Designing a helical minibinder against a DUF3830 family protein

The target, a DUF3830 family protein from a Candidatus Bathyarchaeota archaeon, poses a mixed chemical problem. Its site sets aromatic rings and prolines beside polar side chains and exposed backbone, so a binder must cover nonpolar surface while supplying hydrogen bonds to the polar groups it buries. Every effect reported here is judged from a predicted structure of the complex, and neither structures nor outcomes are measured.

Target sequence: MAPVDVPLAMAEPSGKEIEIQIGDVVFTARLLDHKAPKTCAGILSILPYEDITYHQFWSGSGFQIHSPTLKKMAEDYGLWPTANFPDYSENPSIYGCPGDVGFYPVGNGVFISYGKTRFYGPPEGVEPTYIFAEITKDLEKLNEVGRNIGRHGQQTITLREKK

Starting binder, 69 residues: FFLFFSFDPAPVLKSLFFLLFLWRNTDDKEEKSYLKSVMQSIIAEGAHKNPDNEELNKILKEIYEEITQ

A model of the two together, with the target as the first chain:
Amino acid sequence: MAPVDVPLAMAEPSGKEIEIQIGDVVFTARLLDHKAPKTCAGILSILPYEDITYHQFWSGSGFQIHSPTLKKMAEDYGLWPTANFPDYSENPSIYGCPGDVGFYPVGNGVFISYGKTRFYGPPEGVEPTYIFAEITKDLEKLNEVGRNIGRHGQQTITLREKK
Amino acid sequence: FFLFFSFDPAPVLKSLFFLLFLWRNTDDKEEKSYLKSVMQSIIAEGAHKNPDNEELNKILKEIYEEITQ
Repeated sequence: MAPVDVPLAMAEPSGKEIEIQIGDVVFTARLLDHKAPKTCAGILSILPYEDITYHQFWSGSGFQIHSPTLKKMAEDYGLWPTANFPDYSENPSIYGCPGDVGFYPVGNGVFISYGKTRFYGPPEGVEPTYIFAEITKDLEKLNEVGRNIGRHGQQTITLREKK
Repeated sequence: FFLFFSFDPAPVLKSLFFLLFLWRNTDDKEEKSYLKSVMQSIIAEGAHKNPDNEELNKILKEIYEEITQ
């Protein structure tokens, strides 16, 4: 797939959005494609995408997915761990704030923070996550959804482009 | 949970069997639900990080099926 054709620098985000659905609840996330263009392009290339999400207890208030689909996407778009490829990163952060949606390249996972998060993947330890989207509305509901995943277990998650 | 995700799967299995023992022996619905959630997360991470370990993944699947009945 043509990651070479993805613009690397923009002053402003494109305005593109995705929907993230967990159970009956739908969140809108704004793509940060001005800061994470390859990550955003990779995510868009696999939509619509459905999987099972589970709570990431060891990183804090967040839940994630990983799959062979996400691993292949990461390979196709060159979304590699910062520790192994120090010249590559896209909007990297070791901390997540409520509403942050990121790609964790060490684990090839999509991570959604609903509270305080420090991105941690044993045995690798703390590694940056590429924050590629943000949920800015309904953050109280996001907290409720995230806490429910932690208390009651895995849920179905769907990602789709918002038309 | 640090040792659960090393290249050696024995710590993952040891921790899972301990959690499974607790889960089997608690009557509290909220505690059982939380223990299930923790085990589901460990199982998913273990399977993801050890995709070629057929013996581990068989055990992980068996535990997963028991706790999600």

The starting binder docks mainly through its second helix. Each trial applies swaps to the parent, the best design so far, and is compared with it. All swaps are in the binder, and target residues are labelled as such.

In trial 1, Q40T+H48D underperforms in silico. In the parent, Q40 lies against target Q154 and hydrogen bonds to its backbone, while H48 bonds to target H66 and the backbone of target G107. The variant has no reliable docking pose. Both new side chains are shorter and may fall short of these partners.

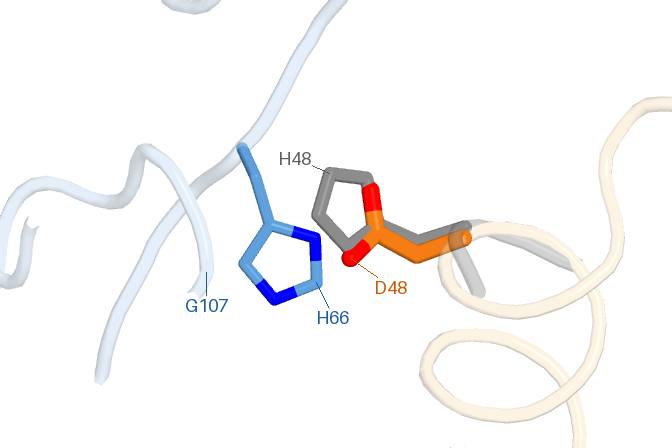
H48D overlaid on the parent's pose near target H66 and G107, with the old side chain gray, the new one orange and target residues blue. Dashes in these pictures mark polar contacts in a single prediction; the text follows the consensus of the predictions, so the two can differ.

Trial 2, S37P+H48K, is predicted to weaken binding, and the model cannot place the binder with confidence. S37 normally hydrogen bonds to the backbone of target I149 and G150. Proline lacks the hydroxyl and tends to distort a helix, while lysine offers target H66 no ring. Either could be responsible.

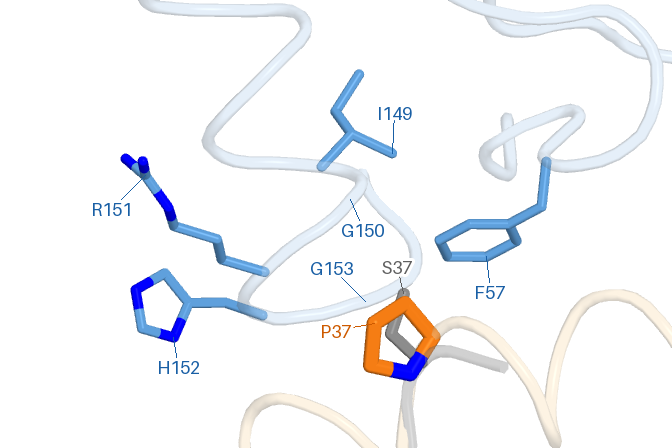
S37P overlaid on the parent's pose near target I149 and G150.

With P11N+Y64Q in trial 3, the modelled interface improves greatly, and this design becomes the parent. Position 11, in the first helix, has no stable target contact before or after. In the third helix, Y64 gives up a hydrogen bond to target Q154, which the glutamine only grazes. The gains appear in the binder's N-terminal loop, where F4 and F7 now rest on target W58, and F7 also on target P122. The swaps may let this loop settle differently, but neither can be credited alone.

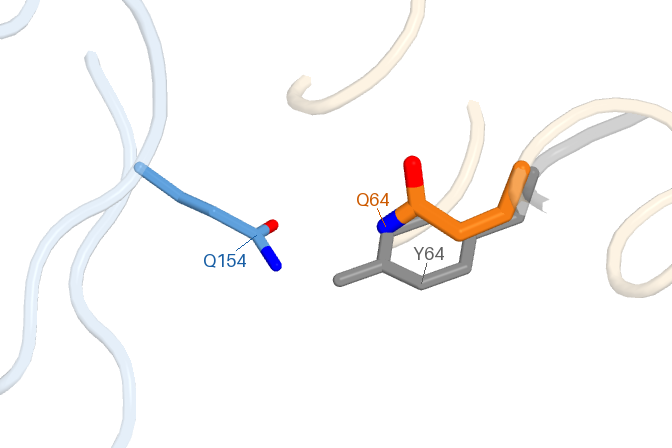
Y64Q beside target Q154.

Trial 4, E31I+A44K, is strongly disfavored by the calculation and yields no dependable pose. In the parent, E31 has no lasting target contact, whereas A44 sits against target Y54. A long, charged lysine plausibly cannot fit where a methyl group meets that ring.

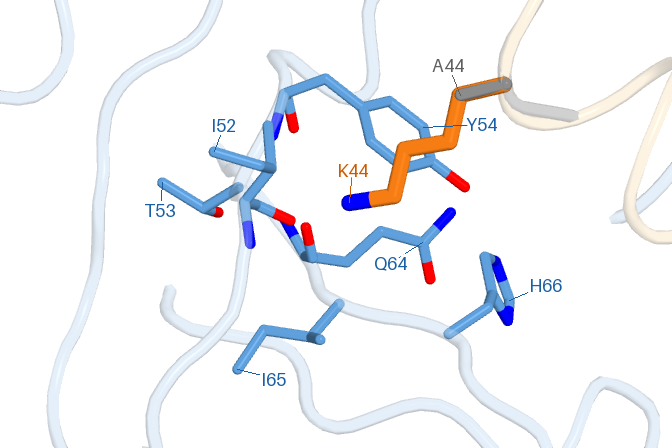
A44K overlaid on the parent's pose near target Y54 and H66.

Trial 5, F4Y+Y34F, performs about as well as the parent in silico and is not retained. F34 keeps the tyrosine's packing on target F57 and its backbone hydrogen bond with target R151, suggesting that the hydroxyl is dispensable. Y4 leaves target W58 and only brushes target P122, at no evident net cost.

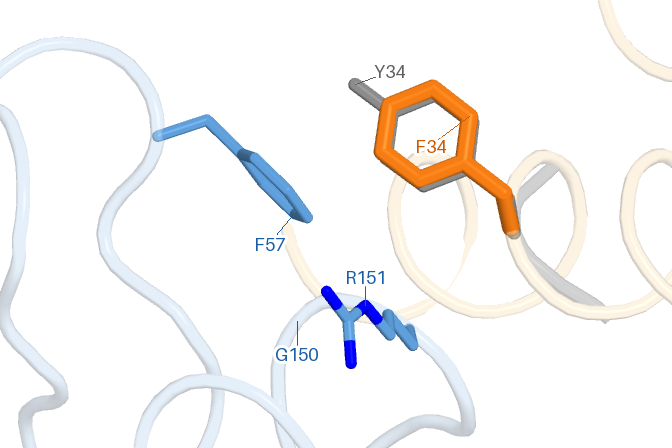
Y34F beside target F57 and R151.

The swaps of trial 6, F7L+Y34A, make the modelled interface deteriorate. L7 still reaches target P122 but not W58, and A34 keeps the backbone bond with target R151 but loses F57. Binder S37 also drops a bond to the backbone of target G153. Binder E45 gains contacts with target Y54 and Q56, which apparently do not offset the loss of two aromatic rings.

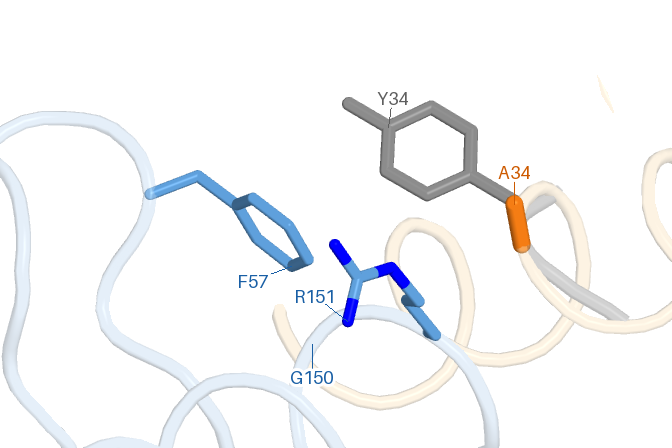
Y34A beside target F57 and R151.

In trial 7, L3V+Q40N is predicted to weaken binding sharply. Position 3 goes from no regular contact to a glancing one with target P122. N40, one methylene shorter than glutamine, still lies against target Q154 but no longer bonds to its backbone, and binder K36 loses its bond to the backbone of target H152. Reach at position 40 probably matters for securing this polar edge.

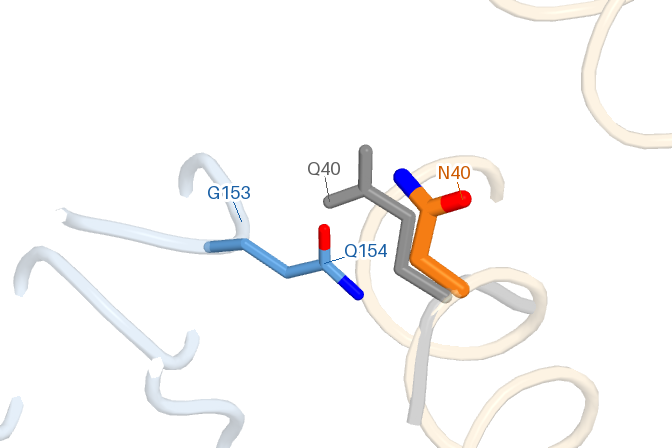
Q40N beside target G153 and Q154.

Trial 8, F4H+F7I, underperforms by a wide margin in silico. Both phenylalanines cover target W58 in the parent. H4 now just skims target Y120, and I7 lies on target P122 and P123. Binder F5 moves onto target W58 and P122, but seems a poor substitute. As in trial 6, an aliphatic residue at position 7 keeps the proline contact and loses the tryptophan.

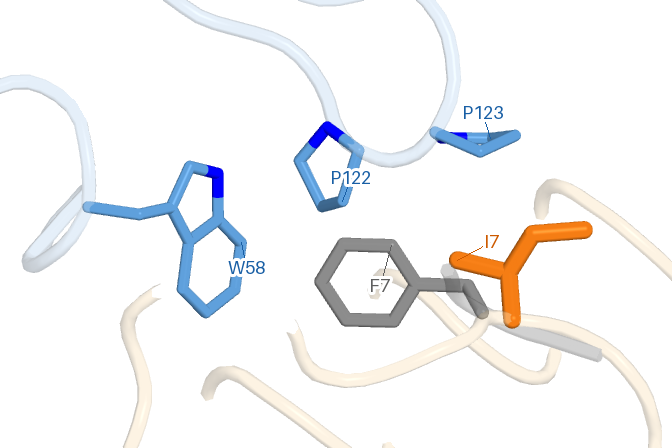
F7I beside target W58, P122 and P123.

For trial 9, K36H+S41P, the calculation is strongly unfavorable and finds no convincing pose. In the parent, K36 bonds to the backbone of target H152, while S41 bonds to that of target H55 and nestles against target F57 and W58. A proline in the middle of the binding helix is the likelier culprit, though histidine may also lack the reach of lysine.

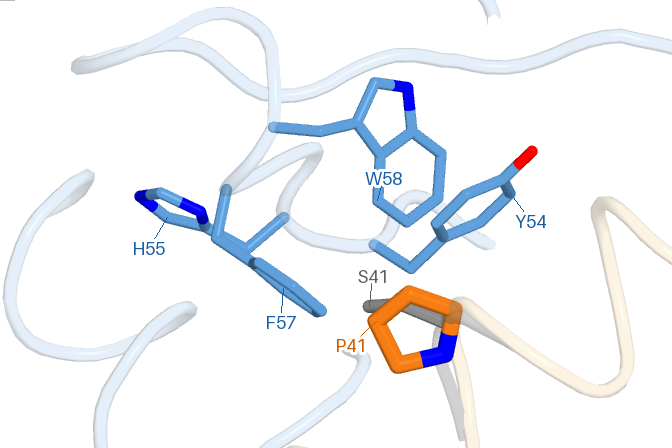
S41P beside target Y54, H55, F57 and W58.

With S37E+K49H in trial 10, the modelled interface deteriorates severely, leaving the pose uncertain. The parent's S37 bonds to the backbone of target I149, G150 and G153, and K49 pairs with target E124 and bonds to the backbone of target P122. Glutamate is bulkier than serine and cannot donate hydrogen bonds to carbonyls, while a mostly neutral histidine is a poor salt bridge partner. Both changes could contribute.

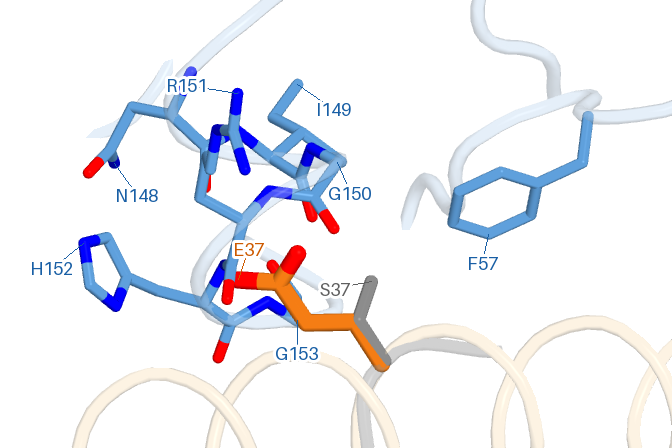
S37E overlaid on the parent's pose near target I149, G150 and G153.

Trial 11, E31I+H48F, outperforms the parent in silico and replaces it. I31, like the glutamate, makes no persistent target contact. F48 gives up the histidine's hydrogen bonds to target H66 and G107 and lies across target H66 and S67, suggesting that nonpolar coverage can stand in for those bonds. Because E31I is accepted here, A44K is the more probable cause of the loss in trial 4.

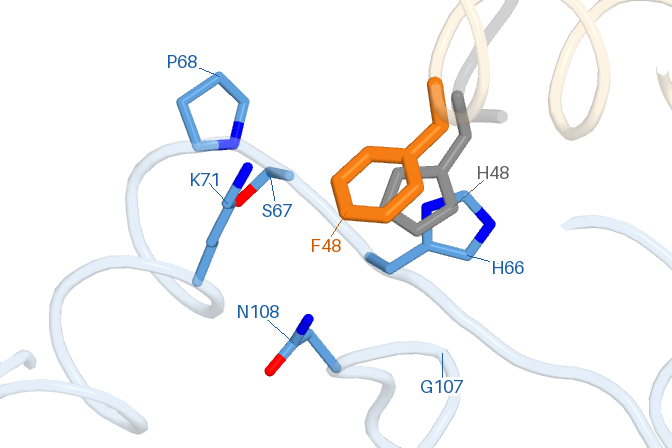
H48F beside target H66, S67 and G107.

In trial 12, F5M+S33Q is disfavored by the calculation. Position 5 only skirts target P122 and P123 with either side chain. Q33 keeps a hydrogen bond to target H152 and leans on it, but loses the serine's bond to the backbone of target R151. Binder S41 slips off target Y54, and binder F48 trades target S67 for G107, so the longer residue may nudge the whole helix.

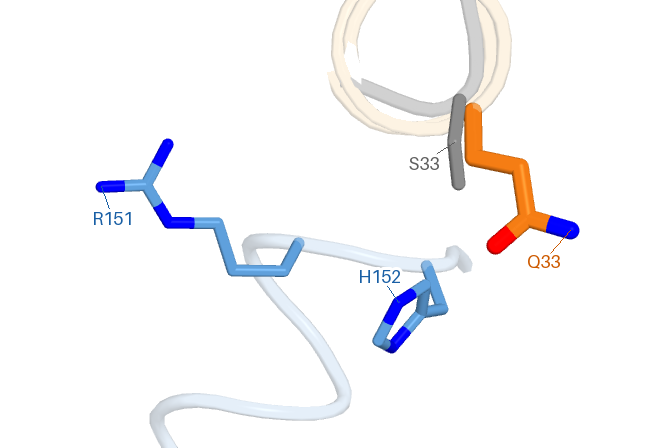
S33Q beside target R151 and H152.

Trial 13, S37R+E45Q, is predicted to weaken binding substantially, and no trustworthy pose emerges. Arginine is probably too large for the serine's niche beside target I149 and G150. The parent's E45 bonds to target Y54, Q64 and H66 and lies against target W58, and neutralizing it may loosen that network. The two effects cannot be separated.

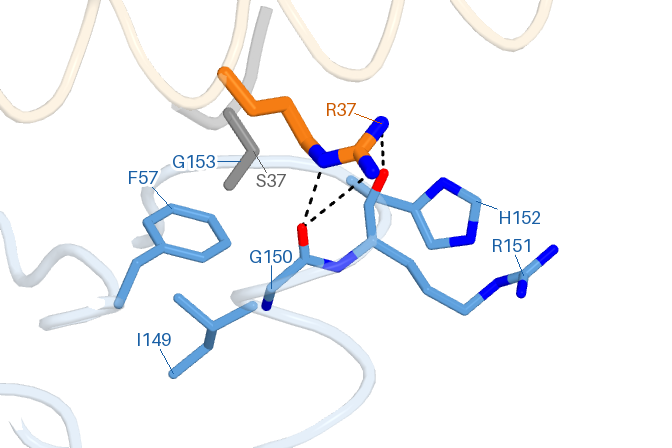
S37R beside target I149, G150 and R151.

Trial 14, V38I+S41A, leaves predicted binding essentially unchanged, and the parent stays. I38 meets target F57 as valine does. A41 remains against target Y54, F57 and W58 but loses the bond to the backbone of target H55. Binder S37 adds contact with target F57, and binder E45 with target H66. The hydroxyl at position 41 appears expendable, so its loss is unlikely to explain trial 9.

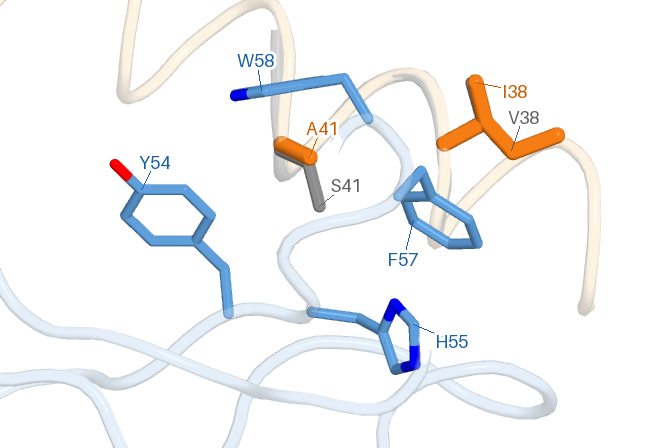
S41A and V38I beside target Y54, H55, F57 and W58.

In trial 15, F48W+N57D is predicted to strengthen binding and is carried forward. W48 keeps the contacts with target H66 and S67, extends to target P68 and restores a hydrogen bond to the backbone of target G107. Binder position 57, in the third helix, has no steady contact either way. Binder S41 loses target Y54, and binder E45 its bond to target Q64. The indole, a broad ring with an NH donor, is the likely source of the gain.

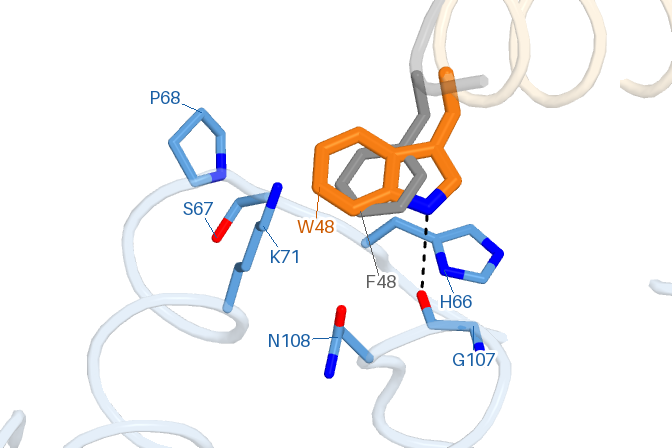
F48W beside target H66, S67, P68 and G107.

Trial 16, K36R+W48H, underperforms in silico. R36 preserves the lysine's bond to the backbone of target H152. H48 bonds to target H66 and G107 but no longer covers target S67 and P68, and binder F4 loses contact with target F57. Together with trials 11 and 15, this suggests that ring area at position 48 counts for more than an extra hydrogen bond.

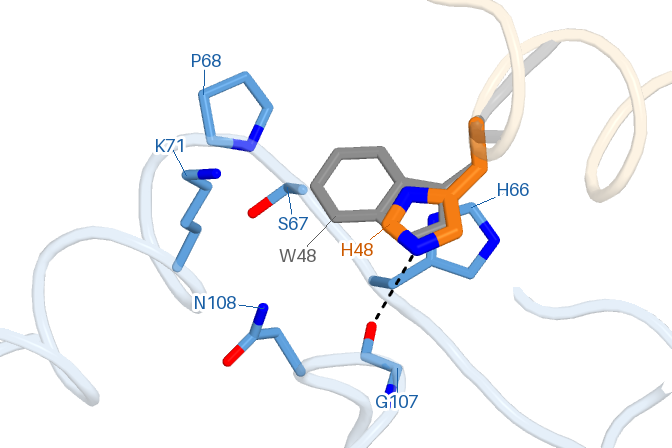
W48H beside target H66, S67, P68 and G107.

With F4T+Y34R in trial 17, the modelled interface deteriorates. F4 covers target F57 and W58, whereas T4 holds no contact. R34 retains the backbone bond with target R151 but leaves target F57 and lies against R151, bringing two positive charges together. Lost aromatic packing and repulsion are both plausible causes.

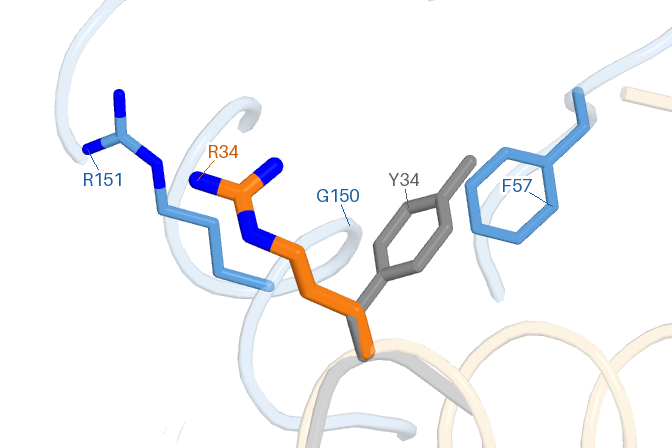
Y34R beside target F57 and R151.

The best design comes from trial 15 and differs from the start by P11N+E31I+H48W+N57D+Y64Q. It far outperforms the starting binder in silico, and its interface is predicted with confidence.

Final binder: FFLFFSFDPANVLKSLFFLLFLWRNTDDKEIKSYLKSVMQSIIAEGAWKNPDNEELDKILKEIQEEITQ

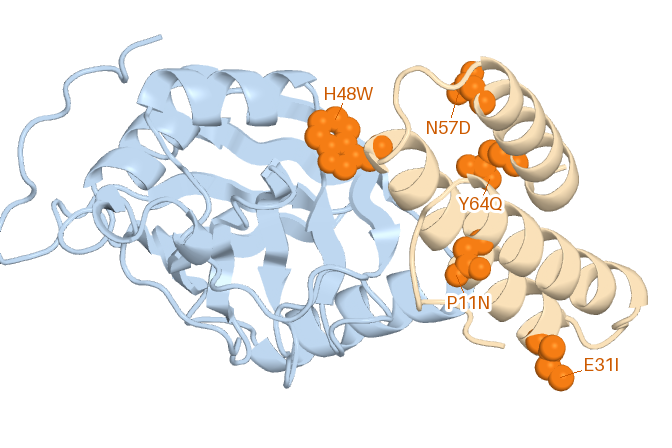
The final complex, with the target pale blue, the binder pale orange and side chains that differ from the start as orange spheres.

The predictions favor a binder that surrounds target F57 and W58 with aromatic rings, namely phenylalanine at 7, phenylalanine or tyrosine at 4 and 34, supported by valine or isoleucine at 38. At 48 they favor a large ring, best of all tryptophan, over target H66, S67 and P68. Close to the target they favor small residues: serine at 33 and 37 for backbone hydrogen bonds, serine or alanine at 41, and alanine at 44. Longer polar side chains complete the interface, with K36 reaching target H152, Q40 reaching target Q154, E45 bonding to target Y54 and H66, and K49 pairing with target E124. Because swaps come in pairs, these preferences are inferences. The calculations argue against proline in the binding helix, bulky or charged residues at 37 and 44, a shorter side chain at 40, charge at 48, and a positive charge at 34 next to target R151.